The binder here covers a mostly helical patch on an Hpt domain protein from Duganella, where leucines, alanines and threonines lie among a few charged side chains. It is a nanobody (VHH) of 120 residues, numbered sequentially along the chain, as is the target. All structures and binding effects are model predictions, and experiments might show something different.

Target sequence: MSHYRYQSIDPTVLMEAAGDHGTFITLSHTFLEHAPGLFSRLEQAFARRDYQAIAASSHALKGMAMLIGAATFSSELQRHESAARQGCALDAAQAELAPLLALVMREVTQSIVRAVPQN

Starting nanobody: QVQLVESGGGLVQAGGSLRLSCAASGSIFIIDIMGWYRQAPGKQREVVATSHNRGRIYYADSVKGRFTISRDNDKNTVDLQMNNLKPEDTADYYCRAFVFDQNGIFSAYWGQGTQVTVSS

The predicted pose of the binder on its target:
Amino acid sequence: MSHYRYQSIDPTVLMEAAGDHGTFITLSHTFLEHAPGLFSRLEQAFARRDYQAIAASSHALKGMAMLIGAATFSSELQRHESAARQGCALDAAQAELAPLLALVMREVTQSIVRAVPQN
Amino acid sequence: QVQLVESGGGLVQAGGSLRLSCAASGSIFIIDIMGWYRQAPGKQREVVATSHNRGRIYYADSVKGRFTISRDNDKNTVDLQMNNLKPEDTADYYCRAFVFDQNGIFSAYWGQGTQVTVSS
Repeated sequence: MSHYRYQSIDPTVLMEAAGDHGTFITLSHTFLEHAPGLFSRLEQAFARRDYQAIAASSHALKGMAMLIGAATFSSELQRHESAARQGCALDAAQAELAPLLALVMREVTQSIVRAVPQN
Repeated sequence: QVQLVESGGGLVQAGGSLRLSCAASGSIFIIDIMGWYRQAPGKQREVVATSHNRGRIYYADSVKGRFTISRDNDKNTVDLQMNNLKPEDTADYYCRAFVFDQNGIFSAYWGQGTQVTVSS
């Protein structure tokens, strides 16, 4: 873990919050299980131009992203949350979120494998 | 918003027992992890025991065999039975929970702590 550098996450953020490897693994799986559903709600809110739903869904997903140290993804979600609270949409930036989540999901999966002691 | 309230701390002689309890209240959909951490004077906070929603239980090496964590998902409580207490178990004990609220927001919460003092 300490030698590998991730592009989209910082596992030391989650490890400090967790306090042990088992809790780290559990919380990582919680992210993998729930983040896609939160992102789907955000996509639906974008499609409806429902600014209250965009803000709420962005906020919820940002909280999970911060837990796993996904600083870029968290910052992009914050931008969408802030714009929605002002009654605005960032249409061009919306397309960047899905590839970012995909990279985050892959790296969280990798971090679980590298965190589990072998033998 | 979620609140964690600890109880059961106190003064006990070495070799004795205490039972800590923590109750979570508020806007709770699921508690993913609930557990106990402790901080002795001048030391960093450390994990003692955790109970995970998928059934995994963790104990720090220093408490294995002496402490037992139990969780009641219906009451949103976690208890820590502490047996054969030692002076080095003296610390502030904090409940912690990782919770999905009813709006789908996932957050970590701390209790205010309960003091355990083990006299030699």

At the start, the binder's CDR1 and CDR2 lie along the target helix bearing T23, T26, L27, T30 and E33. CDR3 shares part of that helix and reaches the target's H59, A60 and L67, while the framework meets its A18 and loop residue D20. Each mutant is built on the best design so far, the incumbent, and compared with it.

What does F100Y, in the binder's CDR3, do? The mutant ranks far worse. F100 rests against the target's T30 and H34, but with tyrosine the model cannot place the binder with confidence. The only addition is a hydroxyl, which suggests that this spot has little room or no partner for a polar tip.

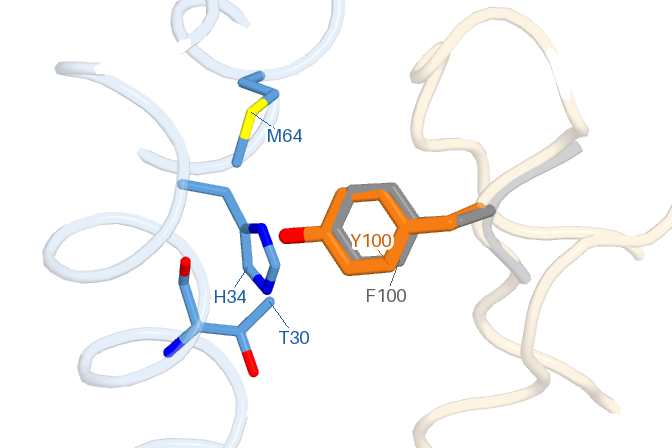
F100Y near the target's T30, H34 and M64, with the old side chain gray, the new one orange and target residues blue. Throughout, dashed lines are the polar contacts of just the one model drawn; the text follows the consensus of the predictions, so the two can differ.

How does F100Y fare together with Y58K in CDR2? Predicted binding is greatly reduced. The binder's Y58 lies against the target's D20, where a lysine could in principle pair with the acid, but again no reliable pose emerges. F100Y does this much alone, so Y58K cannot be judged.

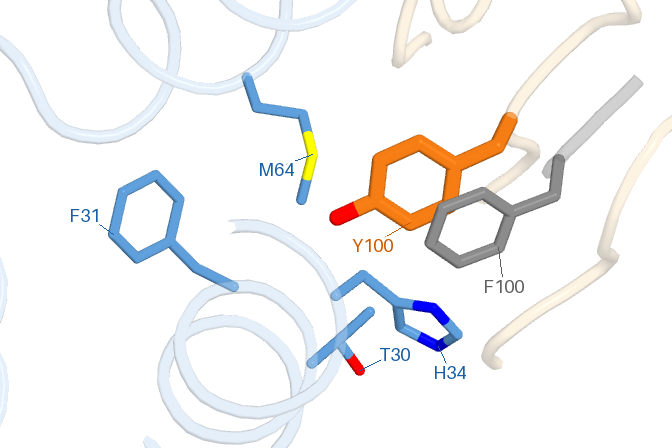
F100Y in the double mutant, with the target's T30, F31, H34 and M64.

What about F100I, which trades the ring for a branched hydrocarbon? Computed binding goes down. Isoleucine keeps the contact with the target's H34 but loses T30. It is nonpolar like phenylalanine, yet apparently too short to span both.

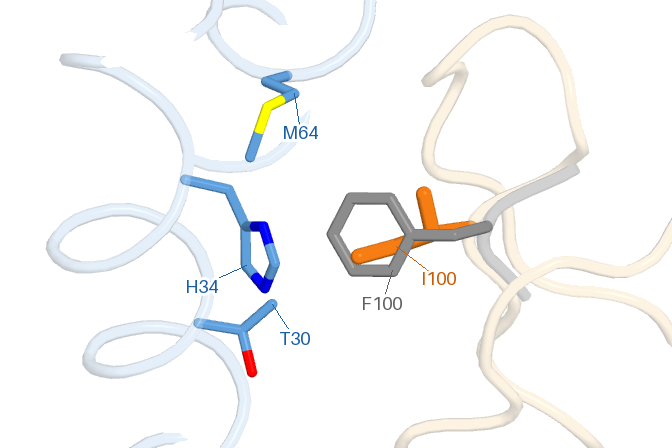
F100I beside the target's T30, H34 and M64.

Further along CDR3, what is the effect of F106L? Predicted affinity is lower. F106 nestles against the target's L27, T30 and L67, whereas leucine reaches only the two leucines. Contacts shift elsewhere too. The binder's D32 and F100 pick up the target's L27, and its R54 hydrogen-bonds to the T26 backbone, but its Y37 loses a bond to the A18 backbone and F100 leaves H34. The smaller side chain probably fills this hydrophobic site less well.

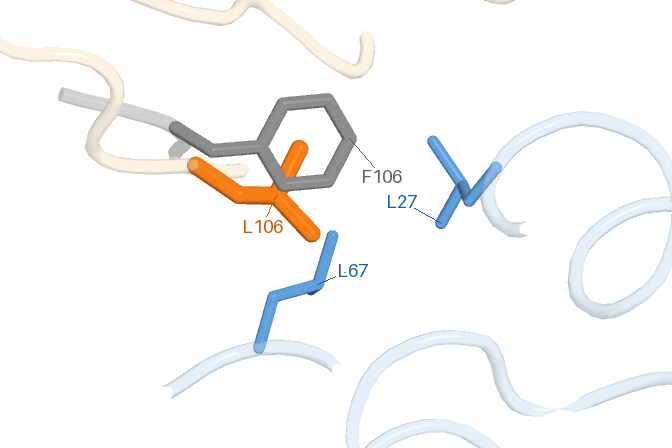
F106L with the target's L27 and L67, the old binder laid onto the new pose.

What happens with D32L in CDR1 and R96V in CDR3? This mutant ranks far worse. In the incumbent, D32 hydrogen-bonds to the target's T30, and R96 to the backbone of its A17. Neither new side chain can make such a bond, and the model finds no convincing pose. Either swap, or both, could be responsible.

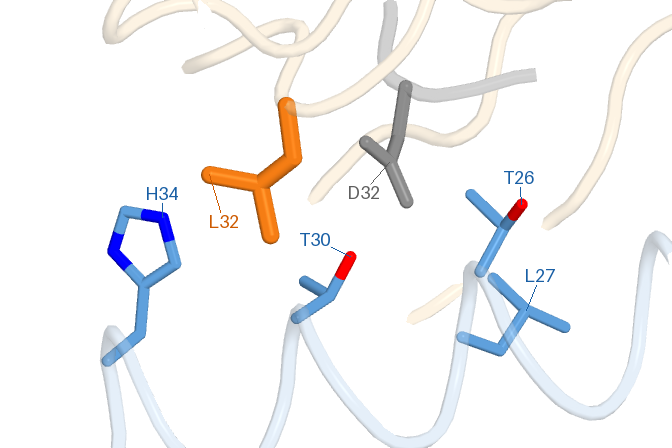
D32L near the target's T26, L27, T30 and H34.

Back in CDR3, how does F100H compare? Computed binding drops sharply. The contacts of F100 with the target's T30 and H34 give way to an uncertain pose. Histidine is aromatic, but smaller and more polar. Taken with tyrosine and isoleucine, it suggests that this position needs both the reach of a ring and a nonpolar surface.

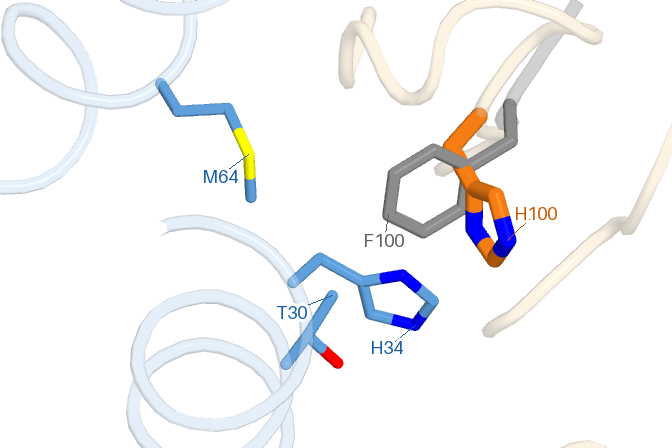
F100H by the target's T30, H34 and M64, the mutant laid onto the earlier design's pose.

What comes of pairing I33S in CDR1 with I105Y in CDR3? Predicted affinity is much lower. The binder's I33 leans on the target's T26 and L27, and its I105 on H59 and A60, but the mutant has no trustworthy pose. Serine gives up hydrophobic surface and tyrosine may crowd its neighbours, though the two effects cannot be separated.

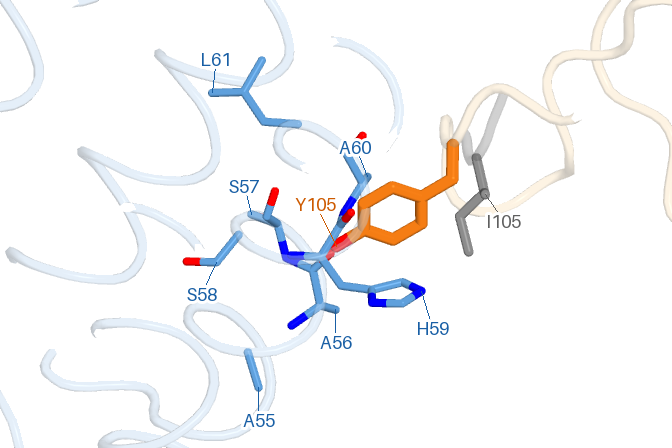
I105Y against the target stretch from A55 to L61, the mutant laid onto the earlier design's pose.

And F106I, in CDR3? It ranks worse. Of the target's L27, T30 and L67, isoleucine retains only L67. Both aliphatic replacements lose T30, so the breadth of the phenyl ring seems to matter here.

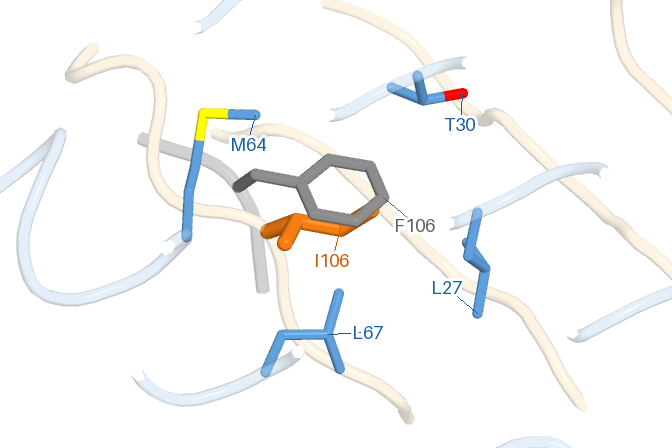
F106I among the target's L27, T30, M64 and L67.

What follows from G104D, which puts an acid into CDR3? Predicted binding is greatly improved. Glycine only grazes the target's A60, while aspartate forms a salt bridge with its R41. The gain probably comes from this new charge pair, added where there was no side chain to lose. This mutant becomes the incumbent.

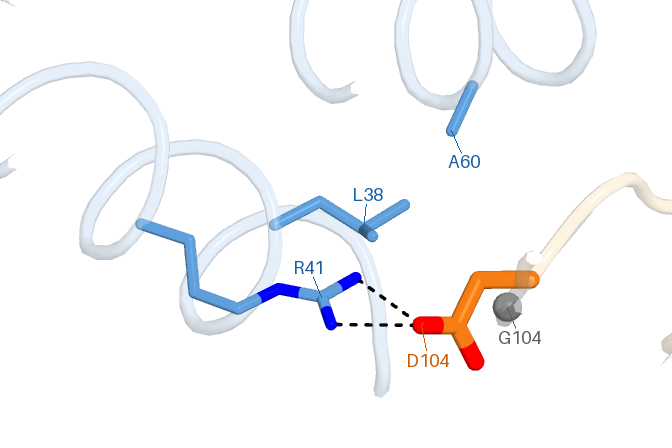
G104D with the target's L38, R41 and A60.

In CDR2, what does R56I change? Predicted binding is essentially unchanged, and the incumbent stays. Arginine just brushes the target's G22, I25 and T26, and isoleucine makes no lasting contact. There seems to be little to lose at this edge of the interface.

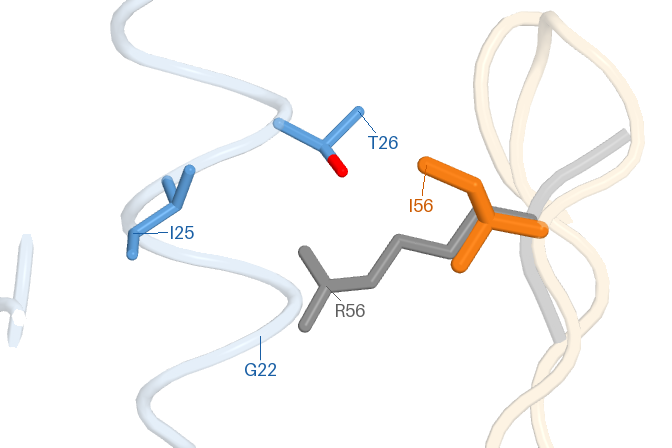
R56I near the target's G22, I25 and T26.

How does the CDR1 swap D32Y turn out? The mutant ranks far worse. Tyrosine still touches the target's T30 but gives up the hydrogen bond to it, instead lying against H34 and bonding there. These contacts do not explain the drop. One possibility is that the ring intrudes on the area used by the binder's F100.

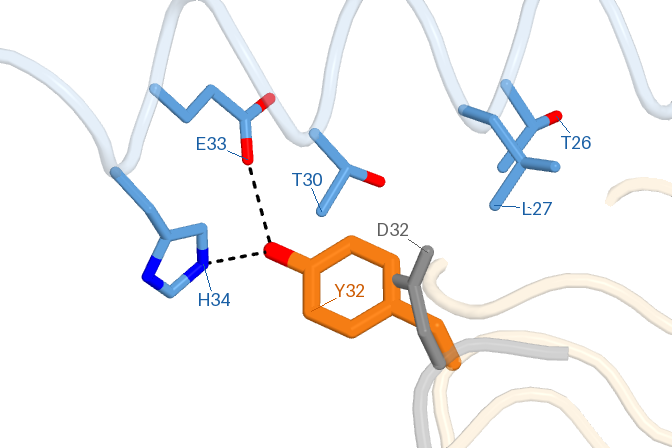
D32Y with the target's T26, L27, T30, E33 and H34.

What is the result of R54G in CDR2 with V99I in CDR3? Computed binding stays about level, so neither is kept. Glycine gives up the salt bridge between R54 and the target's E33, and position 99 has no persistent target contact with either side chain. Unless the swaps offset each other, that bridge contributes little, perhaps because water competes for it.

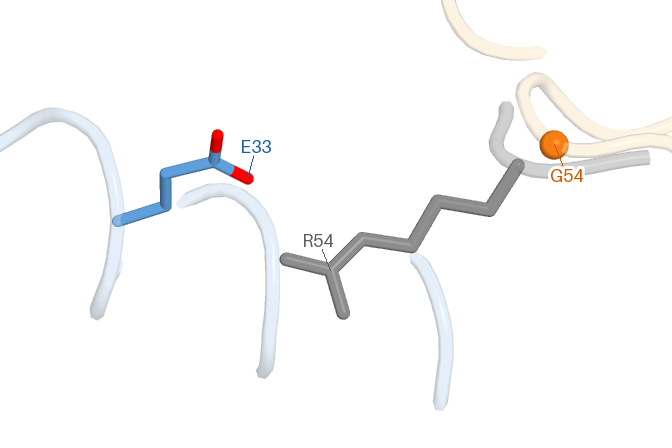
R54G and the target's E33.

What if D32K reverses the charge in CDR1? The mutant ranks about the same and is not adopted. Lysine stays against the target's T30, loses the hydrogen bond to it and gains a salt bridge with E33. The exchange may be an even one, and the position evidently does not require an acid.

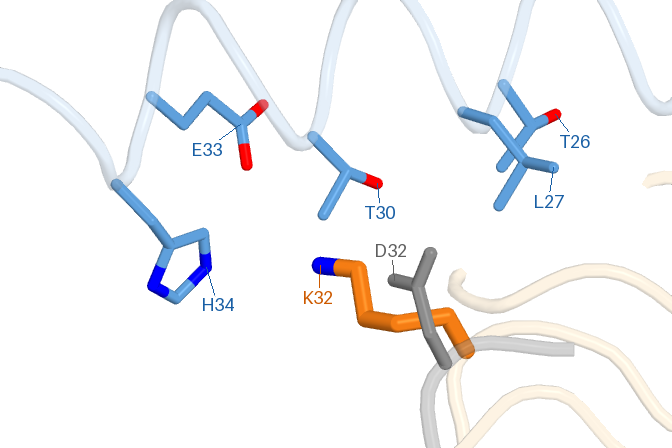
D32K with the target's T26, L27, T30, E33 and H34.

How does the binder respond to H52T in CDR2? Predicted affinity is lower. Histidine covers the target's G22, T23 and T26 and hydrogen-bonds to T26, while threonine merely touches T26. The ring appears to supply both coverage and a well-placed polar atom, which the shorter side chain cannot match.

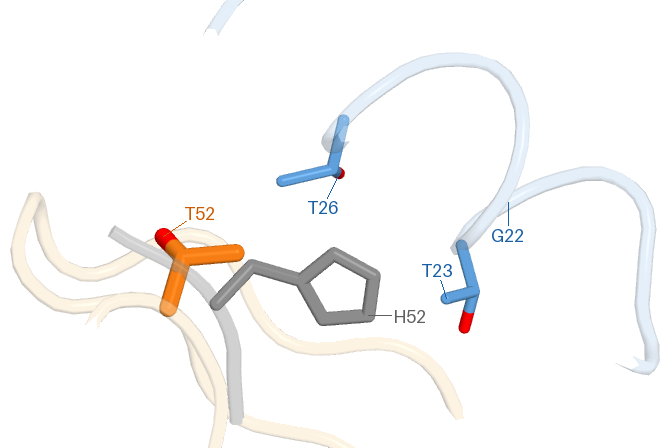
H52T facing the target's G22, T23 and T26.

Where does D32H leave the design? Computed binding goes down steeply. Yet histidine keeps both the contact and the hydrogen bond with the target's T30, and the binder's R56 gains a bond to T26. The contacts offer no explanation, although both rings tried at position 32 fare badly, which hints at a problem of shape.

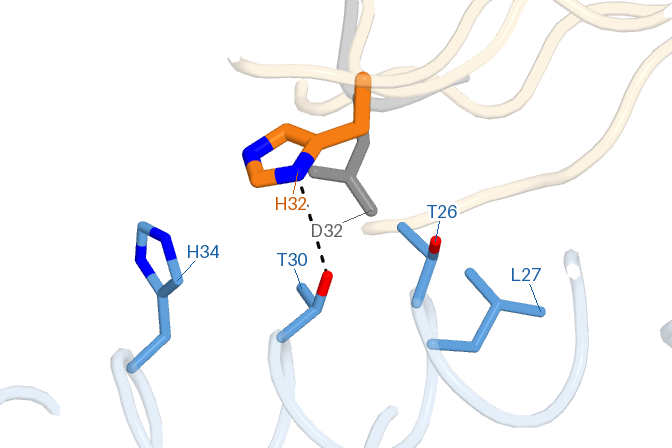
D32H with the target's T26, L27, T30 and H34.

What do D32I in CDR1 and A108D in CDR3 do together? Predicted binding is improved. Isoleucine sits against the target's T30 without the hydrogen bond, and position 108 makes no sustained target contact before or after. Isoleucine may suit the threonine's methyl group, or the new aspartate may act indirectly, but neither swap is tested alone. Both pass into the new incumbent.

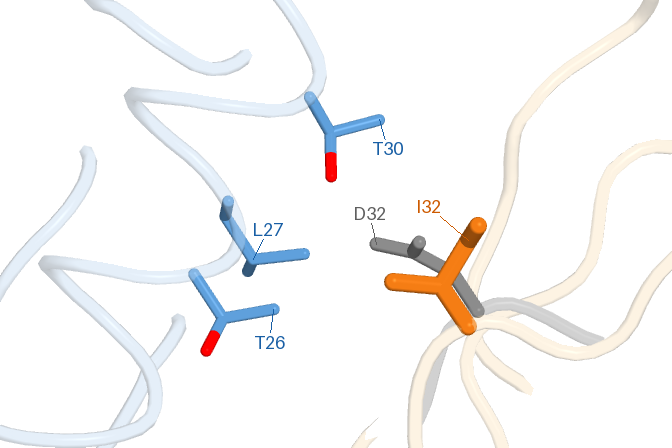
D32I beside the target's T26, L27 and T30.

What happens when F98W enlarges a CDR3 ring? The mutant ranks better. Phenylalanine touches the target's T23 and L27, and tryptophan keeps both while extending to A17 and L67. The binder's F106 also gains contact with the target's M64. The larger ring probably fills spare room on this largely nonpolar surface, and the swap joins the incumbent.

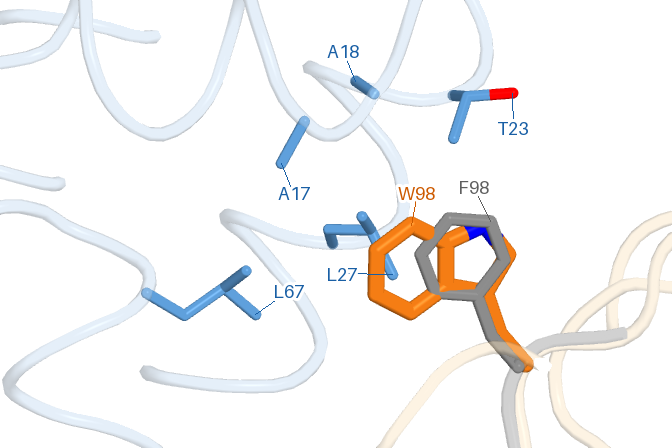
F98W among the target's A17, A18, T23, L27 and L67.

Does N53A, in CDR2, make a difference? Predicted affinity hardly moves, and the swap is not kept. Asparagine only skims the target's T26 and alanine has no regular contact, so the amide seems to add little.

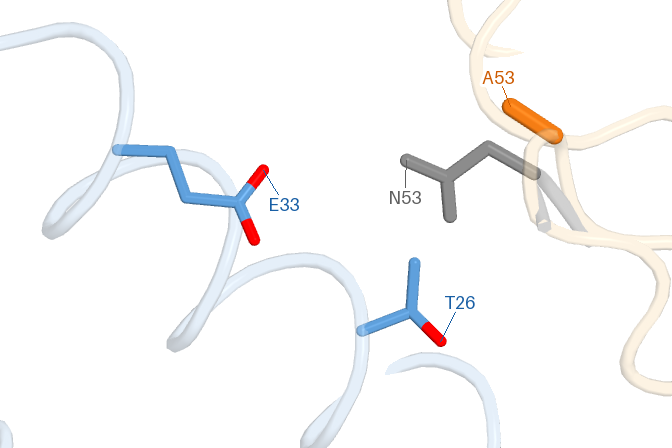
N53A near the target's T26 and E33.

And what of I57L, also in CDR2? It ranks about level with the incumbent, which stays. Neither side chain is in steady contact with the target, so exchanging these similar residues presumably leaves the interface as it is.

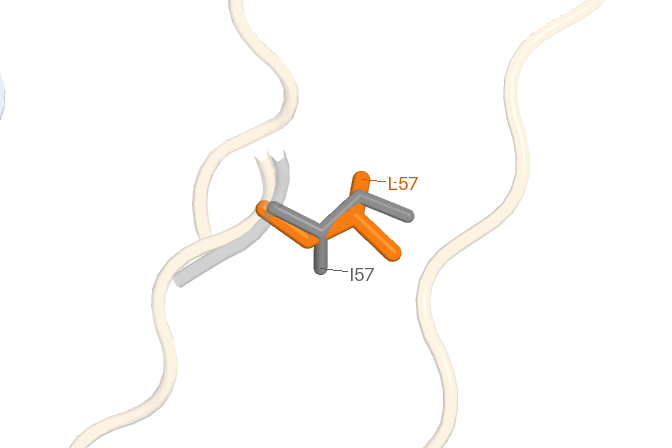
I57L, with no target residue close enough to be drawn.

The best design overall carries D32I, F98W, G104D and A108D. It ranks far better than the starting nanobody, and its interface is predicted with confidence.

Final nanobody: QVQLVESGGGLVQAGGSLRLSCAASGSIFIIIIMGWYRQAPGKQREVVATSHNRGRIYYADSVKGRFTISRDNDKNTVDLQMNNLKPEDTADYYCRAWVFDQNDIFSDYWGQGTQVTVSS

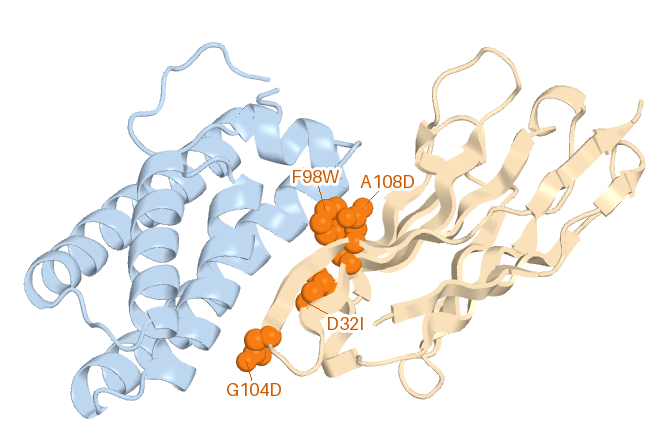
The whole final complex, with the target pale blue, the binder pale orange and the side chains that differ from the start as orange spheres.

For this target, the predictions favor large aromatic side chains in CDR3 over the surface formed by the target's L27, T30, H34, M64 and L67. That means tryptophan at binder position 98 and phenylalanine at 100 and 106. They also favor aspartate at 104, facing the target's R41, which gives a large computed gain on its own, and histidine at 52, lying across the target's G22, T23 and T26. Isoleucine at 32 is favored in company with aspartate at 108. The binder's I33, R96 and I105 are sensible to retain, though each is changed only as part of a pair.

Binder positions 53, 54, 56, 57 and 99 appear tolerant of the swaps tried, although R56 hydrogen-bonds to the target in the final design. The predictions argue against polar rings or isoleucine at 100, smaller aliphatic residues at 106, threonine at 52, and tyrosine or histidine at 32, even where those rings find a hydrogen bond.